# Reshaping a minibinder against a SnoaL-like protein

The binder covered a patch of helix, strand and loop on a SnoaL-like domain-containing protein from Micrococcales. Aromatic and aliphatic side chains made up much of this surface, with polar groups around them. The binder itself was a helical protein of 84 residues.

Target sequence: MTAALKQLIDRNLEAVSAKDLDKAVAAFAVDGALIDPHYPIDRMQGHEQIAEGFRWVFAGMQQLGFTVERYFFADDGLTVSVEVLSNHVLKNGRPLEFRQVFVVETCDGLITRWQAYEPYGPHGVGGFFLGLGKRATGCVTAPPPEPVRAILQRHGAGVAHHSTVMGAE

Starting binder: SREEARRELSRLARLIDEAVDAGDYRLAKRLLRRHVRIVRRYFPEDAERFEELQRQLDRFPLSNSIGIQIVIGMFLDAHDKLMR

Co-folded model of the target and the binder:
């Protein structure tokens, strides 16, 4: 049960890493949803919209890489949360690294819902305050009481400081 | 002139890339809009692609750093192709 669910996740991430559109889409139920804020339309319902989303992200990447760090299987045997390190190379060659969580629901061996959650990063309120702090202080002493994550993200967001070597090919 | 435009586009592309490195997506978006205006004026035959990428970029709130970086990556790739 969990082995089959793990295989489904692993094969889908492999298909995405290979930019295999047909396999990536086929993993979803016909009425399944891909929900990911990194896409221009963050909820893609059904195979046609999911395929368009994958075409968009494949076009934006030279390389997609995923390293699964942990799986958390629900008692229903149909739902899994996945901690992932994403190691991508953008279309212009810039590395893009970030951690995220997927929550994946399945039925009859197909994905009914794939929800991505992104990290808090320098892209939001925390990133804004980090920029102001650098300009305002000019000094090395005592950063303000920022969340630890915001401090770590000063060096290129919790997502893409420099490439990690996990090329997914 | 087109030659002066190419120099300014190259300067803007470097500044966009630096803004992304710094996590300053507000600046990156602003510089990108200026880049598109120059492409539209001096390279109108190529403008549609840059205008489309600007529209895609505008869909992402500043908090969506990953979506922004993906689109800017596409934009800078298009820039490199224009400069060839």
């Amino acid at each position: 049960m969990t082995a089959a669910l793990k295989q489904l996740i692993d094969r889908n991430l492999e298909a995405v890493s290979a930019k295999d559109l047909d396999k990536a889409v086929a993993a979803f139920a016909v009425d399944g949803a891909l929900i990911d804020p990194h896409y221009p339309i963050d909820r893609m319902q059904g195979h046609e919209q999911i395929a368009e989303g994958f075409r968009w992200v494949f076009a934006g990447m030279q390389q997609l890489g995923f390293t699964v760090e942990r799986y958390f299987f629900a008692d229903d045997g149909l739902t899994v949360s996945v901690e992932v390190l994403s190691n991508h190379v953008l279309k212009n060659g810039r590395p893009l690294e970030f951690r995220q969580v997927f929550v994946v629901e399945t039925c009859d061996g197909l994905i009914t819902r794939w929800q991505a959650y992104e990290p808090y990063g320098p892209h939001g309120v925390g990133g804004f305050f980090l920029g102001l702090g650098k300009r305002a202080t000019g000094c090395v002493t005592a950063p303000p009481p920022e969340p630890v994550r915001a401090i770590l993200q000063r060096h290129g967001a919790g997502v893409a400081h420099h490439s990690t070597v996990m090329g997914a090919e | 002139s087109r030659e002066e435009a190419r120099r300014e586009l190259s300067r803007l592309a470097r500044l966009i890339d630096e803004a992304v490195d710094a996590g300053d997506y507000r600046l990156a978006k602003r510089l990108l809009r200026r880049h598109v205006r120059i492409v539209r004026r001096y390279f109108p035959e190529d403008a549609e692609r840059f205008e489309e990428l600007q529209r895609q970029l505008d869909r992402f709130p500043l908090s969506n750093s990953i979506g922004i970086q993906i689109v800017i990556g596409m934009f800078l790739d298009a820039h490199d192709k224009l400069m060839r």

At the outset, the binder's fourth helix lay against the target's Trp56, Leu90, Leu96 and Phe98. The loop before that helix met target residues Pro37 to Pro40, while the first helix reached Arg94.

All structures and effects on binding here were computed, not measured, and reflect how a structure prediction model judged the interface. Each candidate was built from the running best and compared with it. Mutated residues are always the binder's, and the partners they touch are the target's.

## 1. Asn64 to Phe, Gln69 to Phe, Met74 to Ala

Loop residue Asn64 hydrogen-bonded to the backbone of Pro37. In the fourth helix, Gln69 touched Leu96, and Met74 covered Trp56 and Gly60.

The candidate came out far behind in the prediction. The binder shifted, with Phe64 against Tyr120, Gly121 and Pro122, and Phe69 still on Leu96. Ala74 only grazed Lys91. The new rings apparently could not repay a lost hydrogen bond and methionine's lost reach.

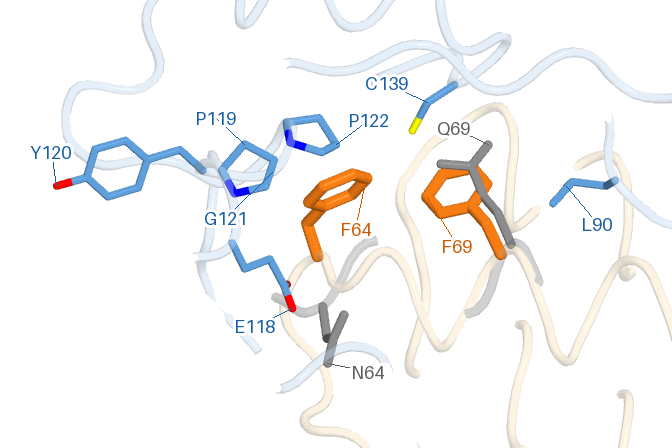
Asn64 to Phe and Gln69 to Phe near the target's Leu90 and Tyr120 to Pro122, with old side chains gray, new ones orange and target residues blue. Here and below, any dashes link polar atoms that lie close in one sampled model; the text counts only contacts that most of the models share.

## 2. Arg59 to Val, Pro61 to Asp, Ser63 to Gly

Arg59, in the third helix, brushed Pro40 and Ile41. In the loop, Pro61 had no lasting partner and Ser63 grazed His123.

These mutations came out ahead in the prediction and were kept. In a shifted pose, Val59 rested on Pro40, Asp61 hydrogen-bonded to Tyr120, and Gly63 made a backbone-to-backbone hydrogen bond with Gly121. Glycine's flexibility may have let the two loops pair, though no mutation was tested alone.

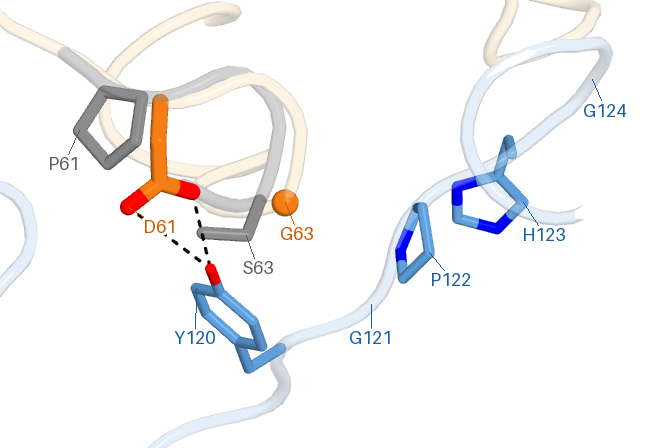
Ser63 to Gly and Pro61 to Asp beside target residues Tyr120 to Gly124.

## 3. Asp17 to Ser, Ser65 to Met

Asp17, in the first helix, formed a salt bridge with Arg94. Ser65, at the start of the fourth, scarcely reached Pro119.

The pair came out ahead in the prediction and joined the running best. Ser17 gave up the salt bridge, but Met65 spread across Pro119, Tyr120 and Gly121, and the binder's Asn64 gained Tyr120. Added nonpolar contact plausibly outweighed the ion pair.

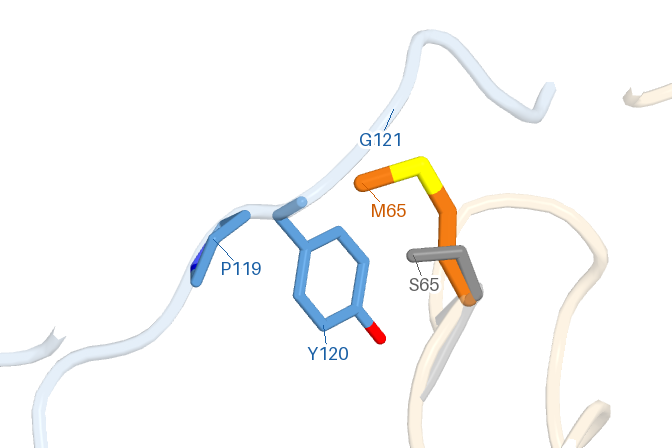
Ser65 to Met with the target's Pro119, Tyr120 and Gly121.

## 4. Gly73 to Gln, Asp77 to Thr

Both sat in the fourth helix, Gly73 skimming Lys91 and Asn92, and Asp77 resting against them.

The prediction put this candidate far behind. Gln73 pressed against Leu90, Lys91 and Asn92, while Thr77 hardly reached Lys91 and the binder's Ile70 lost Leu90. Crowding may have hurt, as may removing a negative charge beside a lysine.

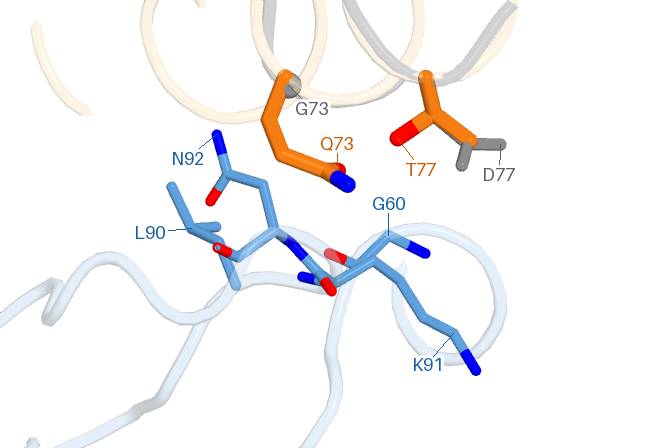
Gly73 to Gln and Asp77 to Thr near the target's Leu90 to Asn92, with the old binder overlaid on the new pose.

## 5. Phe60 to Lys, Gly67 to Asp, Gly73 to Arg

The loop's Phe60 lay against His38, Tyr39, Pro40 and Trp56. In the fourth helix, Gly67 grazed His38 and Gly73 skimmed Lys91 and Asn92.

This trio came out far behind, and the model could not place the binder reliably. That left no contacts to interpret, although charged side chains may have been hard to fit where glycines had been.

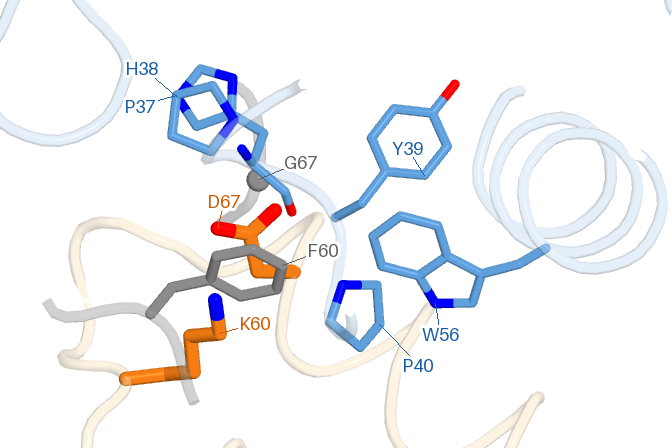
Phe60 to Lys and Gly67 to Asp near the target's Pro37 to Pro40 and Trp56.

## 6. Ile66 to Leu, Met74 to Leu

Ile66, in the fourth helix, nestled against His38, Leu96 and Phe98. Met74 covered Trp56 and Gly60.

Conservative as they were, the mutations landed far behind in the prediction. Leu66 kept its partners and added Glu118, but Leu74 traded Trp56 for Lys91. A branched leucine perhaps could not follow methionine's path to the tryptophan.

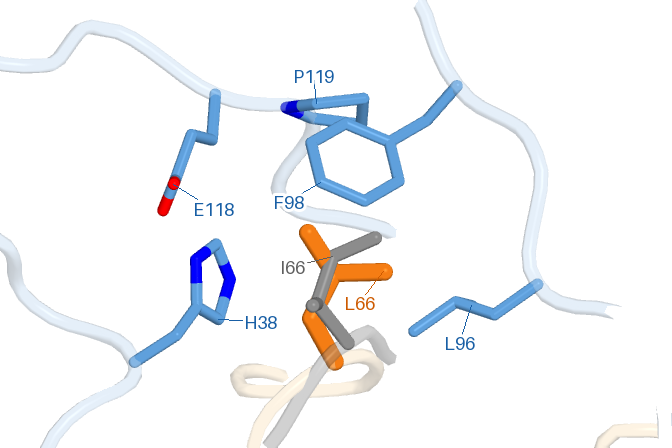
Ile66 to Leu among the target's His38, Leu96, Phe98 and Glu118.

## 7. Val20 to Leu, Asp61 to Pro, Leu76 to Val

Val20, in the first helix, touched Arg94. Asp61 hydrogen-bonded to Tyr120 and lay against His123, while Leu76, in the fourth helix, met Asn92.

The result was far behind in the prediction. Pro61 made no lasting contact, Leu20 only brushed Arg94, and Val76 kept Asn92, though the binder's Asp77 lost it. Proline's side chain cannot hydrogen-bond, which probably cost the loop an anchor.

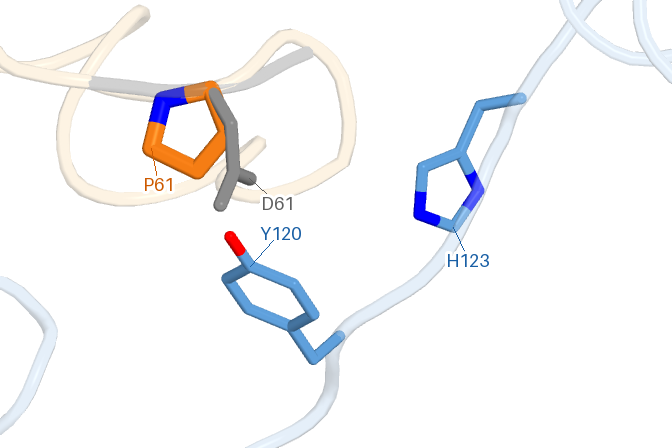
Asp61 to Pro beside the target's Tyr120 and His123.

## 8. Phe60 to Tyr, Ile66 to Tyr, Ile70 to Val

Phe60 spanned His38 to Pro40 and Trp56, and Ile66 met His38, Leu96 and Phe98. One turn along, Ile70 touched Trp56, Met61 and Leu90.

In the prediction, this set fell far behind. Tyr60 hydrogen-bonded to the His38 backbone but left Pro40 and Trp56. Tyr66 added Pro119, and Val70 lost Met61. Thinner packing around the target's Trp56 and Met61 was a likely cost.

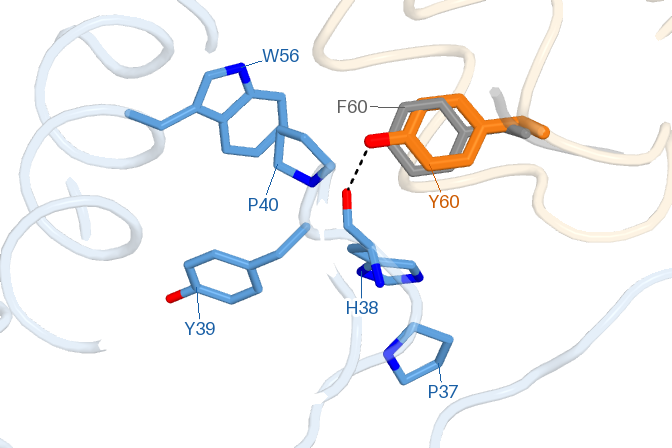
Phe60 to Tyr with the target's Pro37 to Pro40 and Trp56.

## 9. Asn64 to Ile, Gly73 to Leu

Asn64 bonded to the Pro37 backbone and touched Tyr120. Gly73 sat close to Lys91 and Asn92.

The candidate came out far behind, with no dependable predicted pose. Isoleucine cannot offer asparagine's side-chain hydrogen bond, and leucine may have lacked room, but the two effects could not be separated.

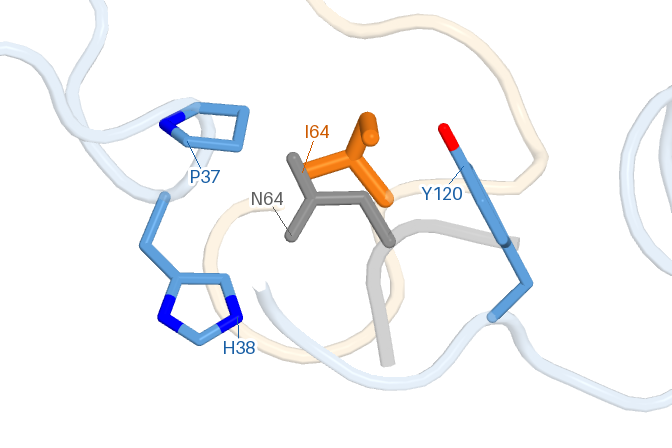
Asn64 to Ile near the target's Pro37, His38 and Tyr120.

## 10. Ser17 to Asn, Phe60 to Trp, Gln69 to Arg

Ser17 grazed Arg94, Phe60 spanned His38 to Pro40 and Trp56, and Gln69 leaned on Leu96.

The prediction left this combination far behind. Asn17 hydrogen-bonded to Arg94, and Arg69 to the Pro95 backbone. However, Trp60 lost His38, the pose moved, and the binder's Asp61 lost its bond to Tyr120. The larger residues may have pushed the loop out of place.

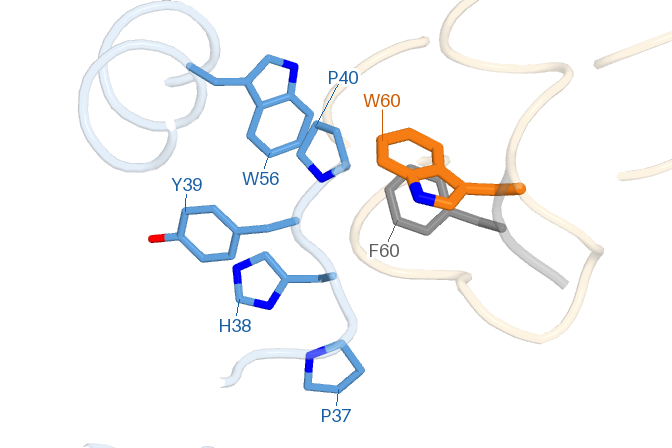
Phe60 to Trp beside the target's Pro37 to Pro40 and Trp56.

## 11. Pro44 to Gly, Arg49 to Glu, Phe60 to Arg

Pro44 and Arg49, in the third helix, had no lasting partners. Phe60 again lay against His38 to Pro40 and Trp56.

This candidate came out ahead in the prediction and became the running best. Gly44 and Glu49 stayed out of contact. Arg60 hydrogen-bonded to the His38 backbone while keeping Trp56, and the binder's Ile70 gained Leu96. Tyrosine had made that bond but lost the tryptophan, so doing both may have mattered. The other mutations could also have helped indirectly.

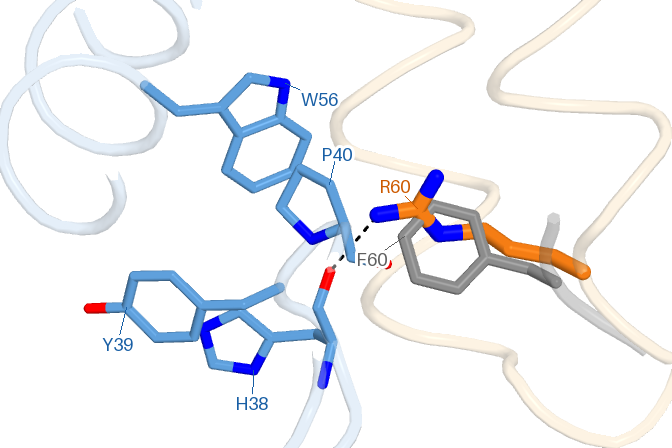
Phe60 to Arg with the target's His38 to Pro40 and Trp56, the old binder overlaid on the new pose.

## 12. Arg26 to Asp, Asn64 to Leu

Arg26, in the second helix, made no regular target contact. Asn64 held the Pro37 backbone and touched Tyr120.

These mutations came out far behind in the prediction. Asp26 found no partner, and Leu64 lay against Pro37, His38 and Tyr120 without the hydrogen bond. As with phenylalanine and isoleucine, a nonpolar side chain seemed a poor substitute here.

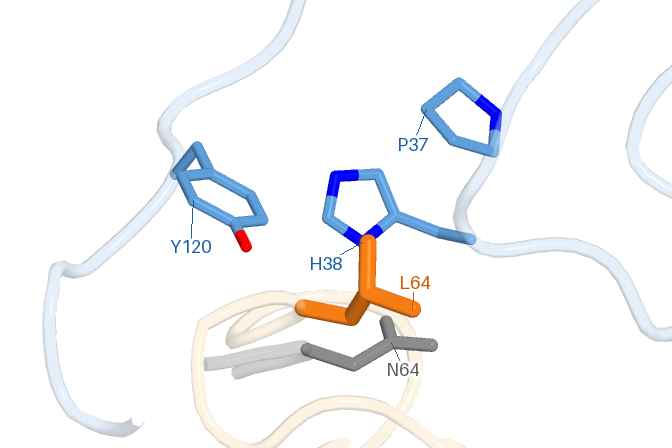
Asn64 to Leu among the target's Pro37, His38 and Tyr120.

## 13. Leu27 to Asn, Ile70 to Val, Met74 to Lys

Leu27, in the second helix, had no target partner. Ile70 now reached His38, Trp56, Met61, Leu90 and Leu96, and Met74 covered Trp56 and Gly60.

The predicted outcome was far behind, and the pose shifted. Asn27 stayed clear, while Lys74 kept methionine's partners and bonded to the Trp56 backbone. Val70 retained only Trp56 and Leu90, suggesting it was too short to fill the space.

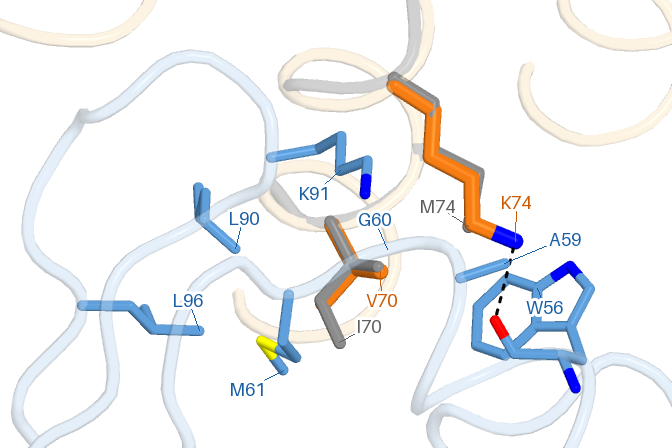
Ile70 to Val and Met74 to Lys near the target's Trp56, Gly60, Met61, Leu90 and Leu96.

## 14. Val20 to Leu, Arg26 to Glu, Ile66 to Pro

Val20 touched Arg94, Arg26 had no partner, and Ile66 met His38, Leu96, Phe98 and Glu118.

This one finished far behind in the prediction. Leu20 kept Arg94 and Glu26 made no contact, but Pro66 lost Leu96 and Glu118. The binder moved, breaking its Gly63 bond to Gly121. A short, rigid proline may have both underfilled the site and disturbed the preceding loop.

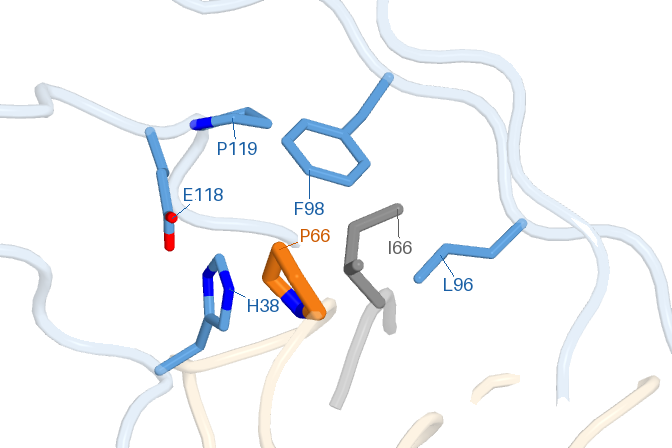
Ile66 to Pro with the target's His38, Leu96, Phe98 and Glu118.

## 15. Asp61 to Trp, Met74 to Gln

Asp61 bonded to Tyr120 and touched His123, while Met74 covered Trp56 and Gly60.

The prediction placed the pair far behind. In a shifted pose, Trp61 touched both of aspartate's partners without the hydrogen bond, and Gln74 kept only Gly60. Either the missing bond or the lost Trp56 contact could have been responsible.

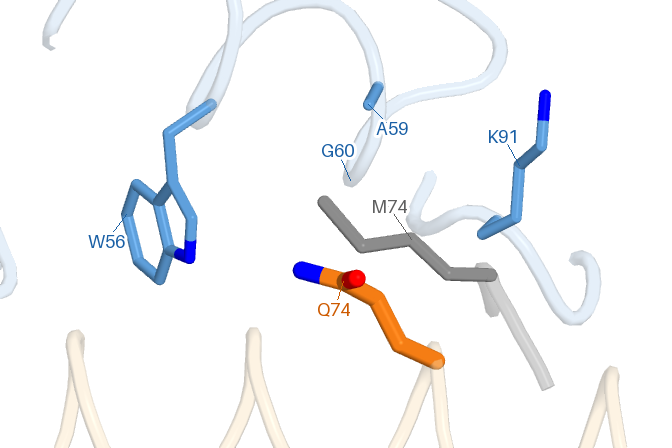
Met74 to Gln near the target's Trp56, Ala59, Gly60 and Lys91.

## 16. Leu27 to Ile, Leu76 to Ile

Leu27 had no target partner, and Leu76 rested on Asn92.

The candidate came out about level in the prediction, so the running best stood. Ile27 stayed out of contact and Ile76 kept Asn92. Both positions apparently tolerated a change in branching.

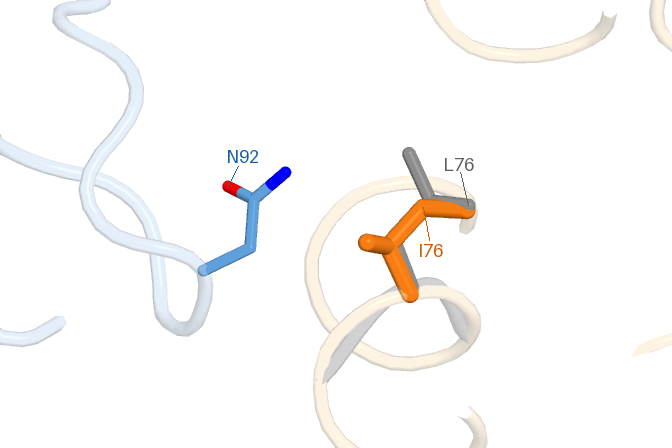
Leu76 to Ile beside the target's Asn92.

## What this target wants

The best design was candidate 11, which also carried the mutations of candidates 2 and 3. It came out far ahead of the start in the prediction, with a confidently modelled interface.

Final binder: SREEARRELSRLARLISEAVDAGDYRLAKRLLRRHVRIVRRYFGEDAEEFEELQRQLDVRDLGNMIGIQIVIGMFLDAHDKLMR

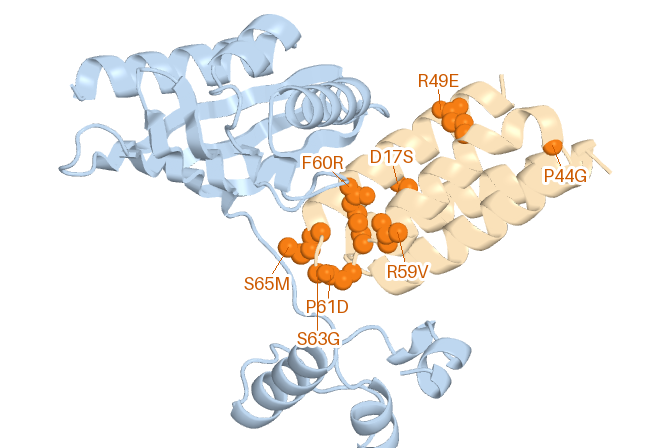
The final complex, with the target pale blue, the binder pale orange and side chains changed from the start as orange spheres.

Mutations always came in groups, so single-position preferences remain inferences. The predictions favored a closely fitted nonpolar face on the binder's fourth helix: Ile66 against the target's His38, Leu96 and Phe98, Ile70 between Trp56, Met61 and Leu90, and Met74 over Trp56 and Gly60. A long, flexible Met65 suited the target's Pro119 to Gly121.

In the binder's loop, they favored hydrogen bonds: Arg60 to the His38 backbone while touching Trp56, Asp61 to Tyr120, Gly63 to Gly121, and Asn64 to the Pro37 backbone. At the edges, binder position 76 accepted leucine or isoleucine, and the salt bridge to the target's Arg94 appeared dispensable.

The predictions argued against nonpolar replacements for the binder's Asp61 or Asn64, shortening Ile70, and the substitutes tried for Ile66 and Met74. They also favored leaving Gly73 small, beside the target's Lys91 and Asn92.